# Design review: a nanobody against UPF0102 protein LUCI_0840

The target is UPF0102 protein LUCI_0840, from Bacillota.

Target sequence: MNRSALGDVGEAAAAQFLSDAGYRILQRKYRTKTGEIDIIALDKRVLVFIEVKARRSTRYGTPSEAVDYYKQRKIINTALCYLNQTHNPQAEIRFDVVEVYLDPFNKGKCNHIINAFGD

Starting nanobody, numbered sequentially along the chain: QVQLQESGGGLVQAGGSLRLSCTTSGFTPGIGGVSWFRQAPGEEREFVGAIILRINYIDYADSVKGRFTISRDNAKNTFYLQMNSLKTEDTAVYYCAASLIYPLGYNSPSAYDYWGQGTQVTVSS

Backbone model:
């Protein structure tokens, strides 16, 4: 399975996990010239921008690695584009990470990190 | 009419601190983001830091991160740049800038339509 197909599997698993948790998926793979957001969803009234990270750890629950500063900047800029495009100046927003385990022993497990950045 | 007014510049010794103010008026229904830029003689305007309103996101240039802090006072329609541990390289005219919508490319001058006149900060060794 190439990297693109692995990423697509991880994103689909994250979307399903979020749906099962009561989130409404609004859009996947939102792209602009400046970047991409993997999943945009609603948690009740909160607009959530989600970065999906694939983990190949052999152990569920190990500490996650932070989204690096430059990746955070790209995600923020892409989210601002979305907010301007949808005319949502009053939206309460949040930036989350969903880690998806792709190894055979942890397949289908997700770790949801709420408010991962953007304070 | 929309206005931005910087104040608080001056002369300070290296290692010292200074707080700049940016007072806003005439912004209705509101501001999407506010940023600080600086310009030394013969150089282009350099990003210092930005606050993206309503999402409360704040970012800083690498050169000032950990030393400078952006804050706001909604009651006074004022944004602050607290500058600590000042270096001679921080000498510049400091500008505040604002955008009515969310500033796309918030670390670029082109994202902002409204600018103050600037305030001089001089850091002596």
């Amino acid at each position: 399975m190439n990297r693109s197909a692995l990423g697509d599997v991880g994103e689909a698993a994250a979307a399903q996990f979020l749906s099962d948790a009561g989130y409404r998926i609004l859009q996947r793979k939102y792209r602009t010239k400046t970047g991409e957001i993997d999943i945009i969803a609603l948690d009740k009234r909160v607009l959530v921008f989600i970065e999906v990270k694939a983990r190949r750890s052999t152990r569920y629950g190990t500490p996650s690695e932070a989204v690096d500063y430059y990746k955070q900047r790209k995600i923020i800029n892409t989210a601002l584009c979305y907010l301007n495009q949808t005319h949502n100046p009053q939206a309460e927003i949040r930036f989350d990470v969903v880690e998806v385990y792709l190894d055979p022993f942890n397949k289908g497990k997700c770790n949801h990190i709420i408010n991962a950045f953007g304070d | 009419q929309v206005q931005l007014q910087e104040s608080g510049g001056g002369l300070v010794q290296a290692g010292g601190s200074l707080r700049l103010s940016c007072t806003t008026s005439g912004f209705t229904p509101g501001i999407g983001g506010v940023s600080w830029f600086r310009q030394a003689p013969g150089e282009e305007r350099e990003f210092v830091g930005a606050i993206i309103l309503r999402i409360n996101y704040i970012d800083y240039a690498d050169s000032v991160k950990g030393r400078f802090t952006i804050s706001r006072d909604n009651a006074k329609n004022t944004f602050y740049l607290q500058m600590n541990s000042l270096k001679t390289e921080d000498t510049a005219v400091y500008y505040c800038a604002a955008s009515l919508i969310y500033p796309l490319g918030y670390n670029s001058p082109s994202a902002y339509d409204y600018w103050g006149q600037g305030t001089q900060v001089t850091v002596s060794s």

All structures and outcomes here are computed predictions for the binding interface, not measurements.

## 1. Y102F

The Y102F mutant is predicted to bind the target far less avidly than the starting design, which remains the template (the best design so far). In the binder's CDR3, Y102 rests against target L80, L83 and N84. Its backbone hydrogen-bonds to target N84 and its hydroxyl to the backbone of target P89. Phenylalanine lacks only that hydroxyl, yet the mutant cannot be placed reliably, suggesting that the ring alone is insufficient.

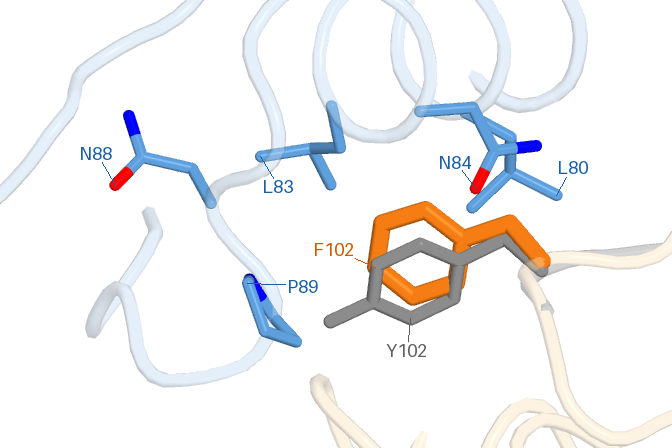
Y102F laid onto the template's pose near target L80, L83, N84 and P89, with the old side chain gray, the new one orange and target residues blue. The close-ups each come from a single predicted structure, whose polar contacts are dashed; the description keeps to bonds found in a majority of the models.

## 2. N56E

Once N56E is introduced, the predicted interaction with the target weakens. Binder N56, in CDR2, has no steady target contact, and the glutamate mutant has no dependable bound arrangement. The mutation adds length and negative charge, but the contacts do not explain the decline. The template keeps N56.

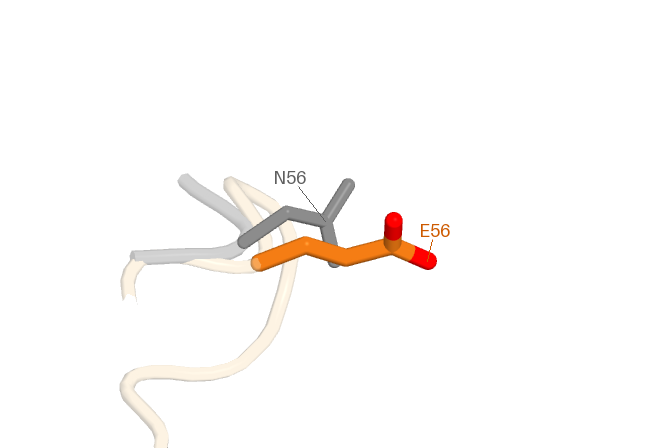
N56E laid onto the template's pose, with no target residue close enough to be drawn.

## 3. N107R

In the modelled complex, N107R is an affinity-enhancing change. Binder N107, in CDR3, only grazes target R73, whereas the longer arginine lies against it and hydrogen-bonds to target Y69. Binder I55 also gains contact with target I76 and F95. These gains appear to outweigh two costs: the new positive charge sits near target R73, and binder D59 loses its salt bridge to that residue. N107R is carried forward.

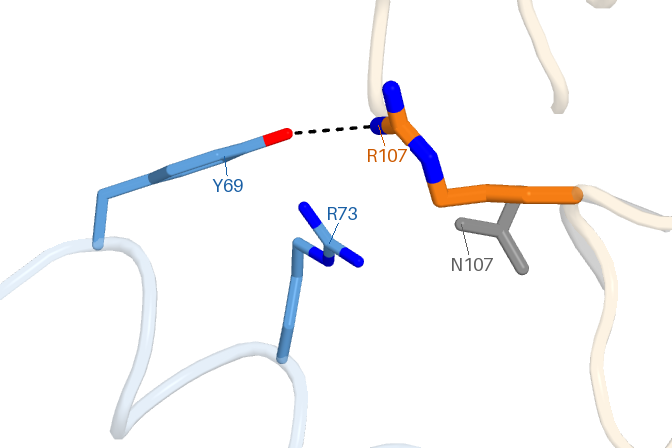
N107R with target Y69 and R73.

## 4. I55W

With I55W, the binder is expected to bind the target far less avidly. In CDR2, I55 fits against a hydrophobic patch formed by target I76, on a helix, and I93 and F95, on a strand. Tryptophan is also hydrophobic, but its fused rings may be too bulky for the site. The mutant's placement is too uncertain to confirm this, and I55 stays.

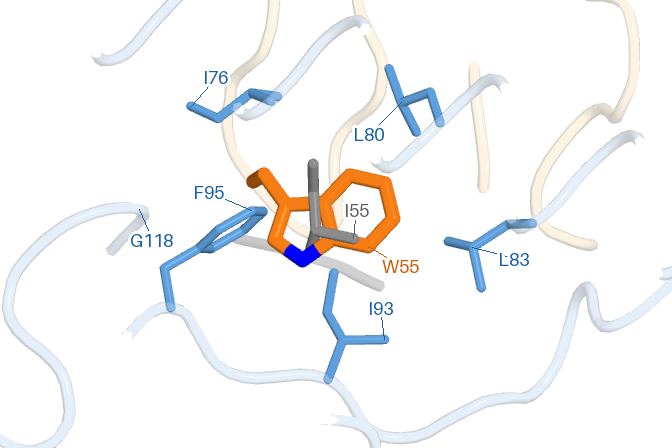
I55W with target I76, L80, L83, I93 and F95.

## 5. Y102F with R107 present

The affinity prediction for Y102F is a steep decline from the template, which now carries R107. Binder Y102 still meets target L80, L83 and N84 and keeps its backbone bond to N84, but no longer shows a steady bond to target P89. Phenylalanine again leaves the binding geometry unresolved. The hydroxyl therefore seems to matter in both backgrounds, although the P89 bond alone cannot explain why. Y102 is retained.

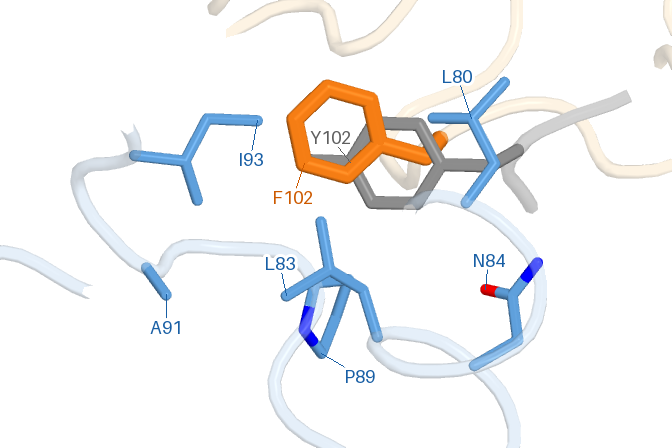
Y102F with target L80, L83, N84, P89, A91 and I93.

## 6. L104V

Here L104V raises predicted binding. Binder L104, in CDR3, sits against L80 and C81 on the target helix, and valine keeps the same partners, so the contacts do not account for the gain. A shorter, beta-branched side chain may fit the helix surface more comfortably or restrain the loop while remaining hydrophobic. L104V joins N107R in the template.

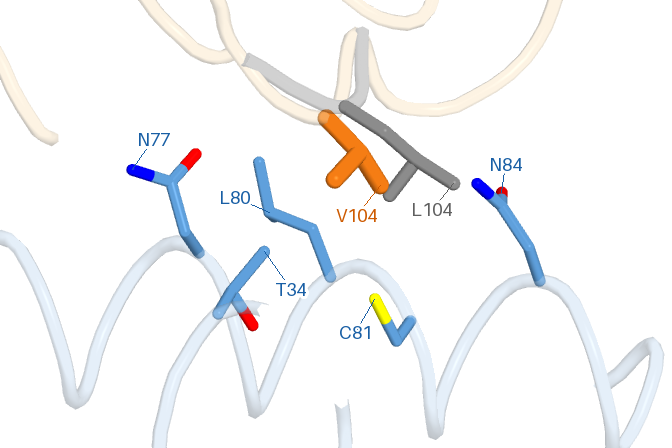
L104V with target T34, N77, L80, C81 and N84.

## 7. Y106S

The Y106S mutant is expected to bind much less avidly than the template. Binder Y106, in CDR3, lies against target N77, and with serine in its place no trustworthy complex emerges. Serine keeps a hydroxyl but has neither the reach nor the broad face of the ring, which is probably what this position contributes. The template keeps Y106.

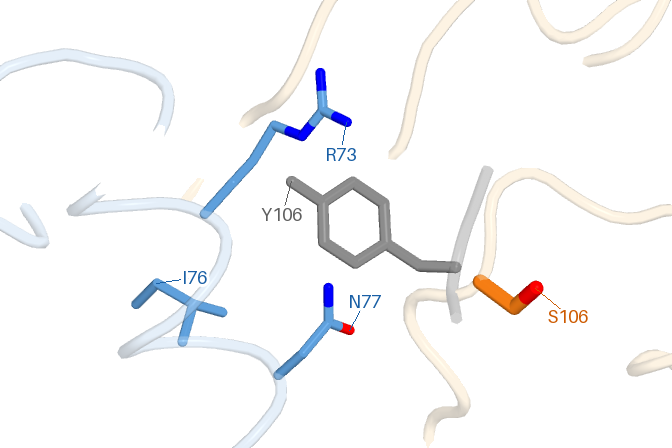
Y106S laid onto the template's pose near target R73, I76 and N77.

## 8. I55F

Once I55F is introduced, the computed interaction persists at about the same strength. Phenylalanine preserves the contacts of binder I55 with target I76, I93 and F95 and also reaches target L80, without a clear benefit. Taken with I55W, this suggests that the hydrophobic patch accommodates a single ring but not the larger indole. I55 remains in the template.

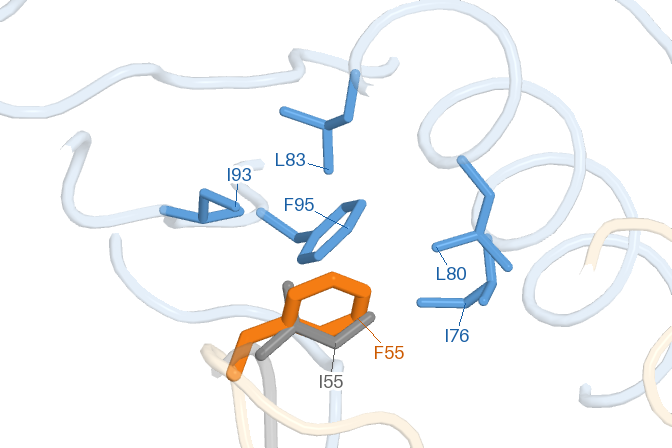
I55F with target I76, L80, L83, I93 and F95.

## 9. R54Q

For the modelled complex, R54Q is a roughly affinity-neutral change. Binder R54, in CDR2, leans on target P89 and hydrogen-bonds to the loop backbone at target P89 and A91. Glutamine loses those bonds and merely brushes P89. The arginine's bonds thus seem to add little net stability, perhaps because water can satisfy the same backbone groups. The mutation is not adopted.

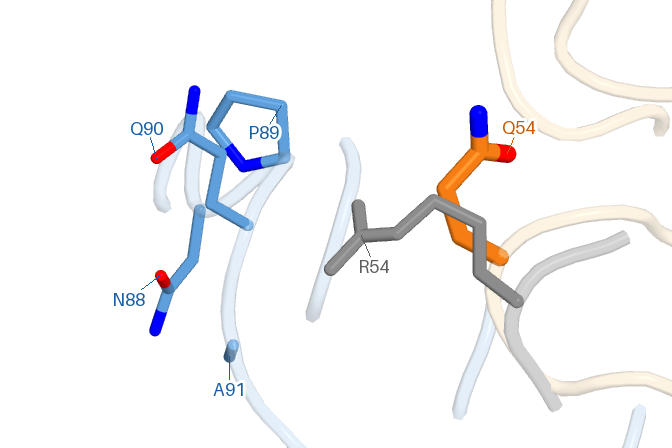
R54Q with target N88, P89, Q90 and A91.

## 10. G105K

With G105K, the binder is predicted to hold the target less avidly. The backbone of binder G105 hydrogen-bonds to target N77, whereas lysine makes no lasting target contact. Neighbouring binder Y106 also trades its contact with target N77 for one with R73. Glycine's small size and backbone freedom probably let CDR3 approach the helix closely, so that both residues can engage N77. G105 stays.

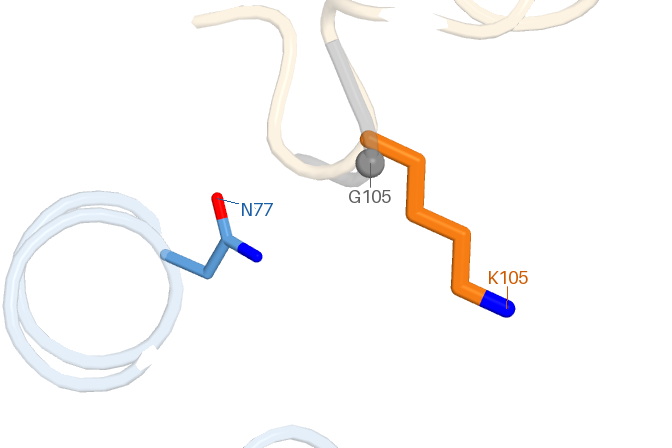
G105K with target N77.

## 11. Y57S

The affinity prediction for Y57S is a large drop from the template. Binder Y57, in CDR2, touches target I76 on the helix and G118 near the end of the chain. The serine mutant settles into no convincing position, plausibly because so short a side chain cannot span these residues or cover the hydrophobic I76. Y57 is retained.

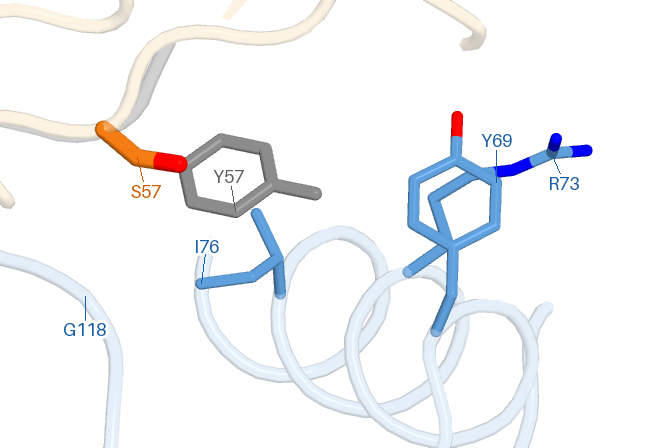
Y57S laid onto the template's pose near target Y69, R73, I76 and G118.

## 12. G32R

Here G32R raises computed binding. Neither glycine nor arginine at this CDR1 position contacts the target consistently, and the only contact change is that binder I101 no longer touches target N84. The contacts therefore leave the gain unexplained, although replacing a flexible glycine could alter the shape of the binding loops. G32R is carried forward with L104V and N107R.

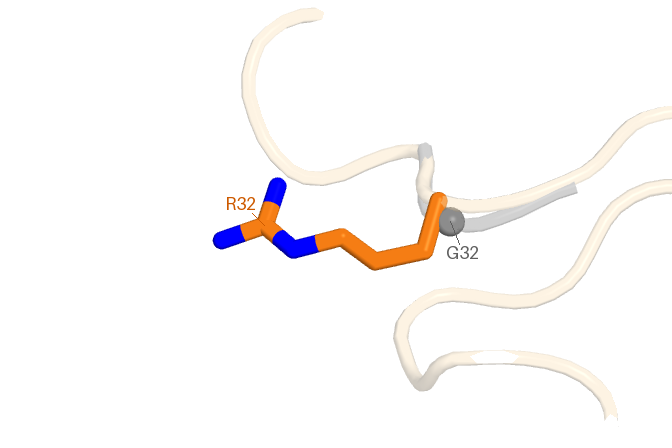
G32R, with no target residue close enough to be drawn.

## 13. Y57R

The Y57R mutant is predicted to bind far less avidly than the template. Binder Y57 again contacts target I76 and G118, while the arginine mutant cannot be positioned with confidence. Arginine has the length that serine lacks, so reach alone appears insufficient. Both results fit a need for an aromatic surface against target I76, and the added charge may be a further penalty. Y57 stays.

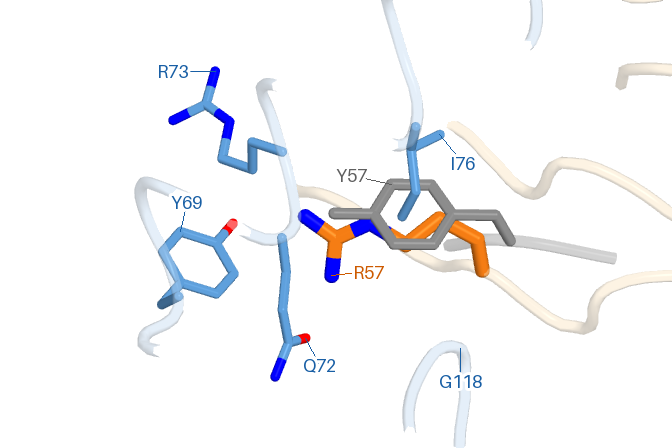
Y57R with target Y69, Q72, R73, I76 and G118.

## 14. R107P

Once R107P is introduced, the modelled interaction weakens. Proline gives up the hydrogen bond from binder R107 to target Y69 and the contact with target R73. Binder D59 regains its salt bridge to R73, and binder K65 touches Y69. However, binder I55 loses target I76 and F95, and binder Y57 loses target G118. This largely reverses the exchange seen with N107R, suggesting that the arginine and the accompanying CDR2 packing are worth more than the salt bridge. R107 is kept.

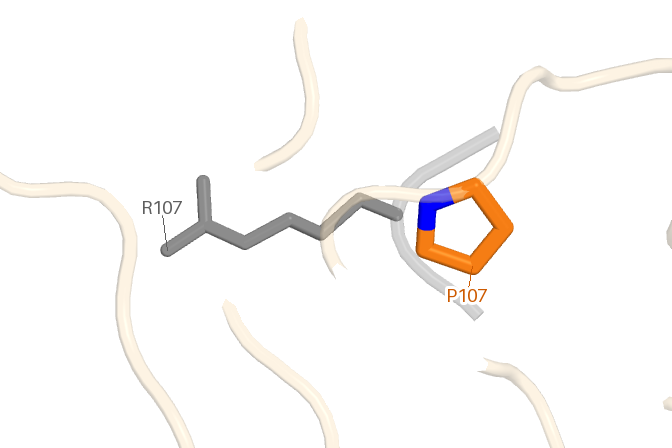
R107P with the old binder laid onto the new pose and no target residue close enough to be drawn.

## 15. Y106N

For the binder in complex with the target, Y106N is predicted to be a strongly affinity-reducing change. Binder Y106 rests on target N77, and although asparagine could in principle hydrogen-bond to that amide, no reliable binding mode results. As with serine, a small polar group seems unable to replace the ring. The template is unchanged.

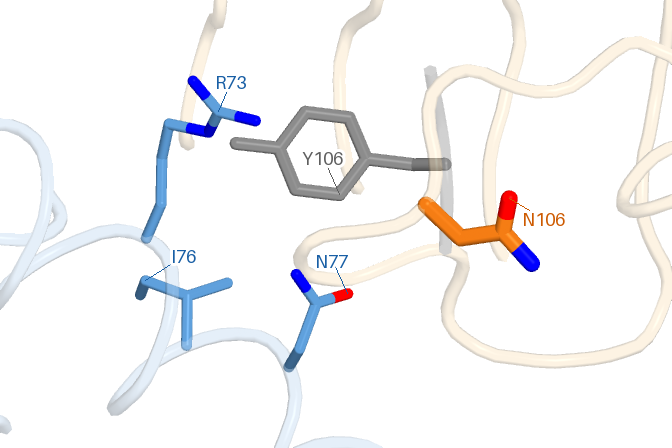
Y106N laid onto the template's pose near target R73, I76 and N77.

## The resulting design

The best design is G32R+L104V+N107R. It is predicted to bind far better than the starting nanobody, and its interface is modelled with moderate confidence.

Final sequence: QVQLQESGGGLVQAGGSLRLSCTTSGFTPGIRGVSWFRQAPGEEREFVGAIILRINYIDYADSVKGRFTISRDNAKNTFYLQMNSLKTEDTAVYYCAASLIYPVGYRSPSAYDYWGQGTQVTVSS

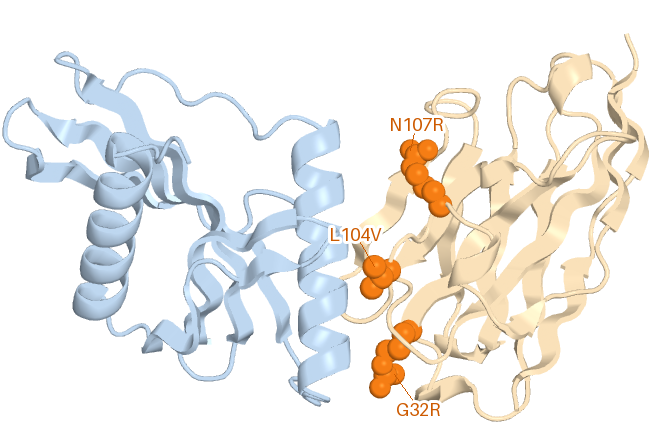
The whole final complex, with the target pale blue, the binder pale orange and the side chains of G32R+L104V+N107R as orange spheres.

## What this target wants from a binder

The predictions favor a binder that covers the target's helical surface from Y69 to N84 and reaches the strand residues I93 and F95. In CDR3, they favor tyrosine at 102 against target L80, L83 and N84, and the compact valine at 104 against target L80 and C81. Glycine at 105 and tyrosine at 106 engage target N77. Arginine at 107 bonds to target Y69 and is preferred despite the nearby positive charge of target R73.

In CDR2, they favor isoleucine or phenylalanine at 55 for the hydrophobic patch, and tyrosine at 57 against target I76 and G118. Binder position 54 accepts glutamine about as well as arginine. Binder I52 and D59 contact target L80 and Y69, respectively, but their preferences are untested. In CDR1, arginine is favored over glycine at 32 without a direct contact to explain it.

On the binder, the predictions argue against removing the hydroxyl at 102 or the rings at 57 and 106, and against tryptophan at 55, glutamate at 56, lysine at 105 and proline at 107.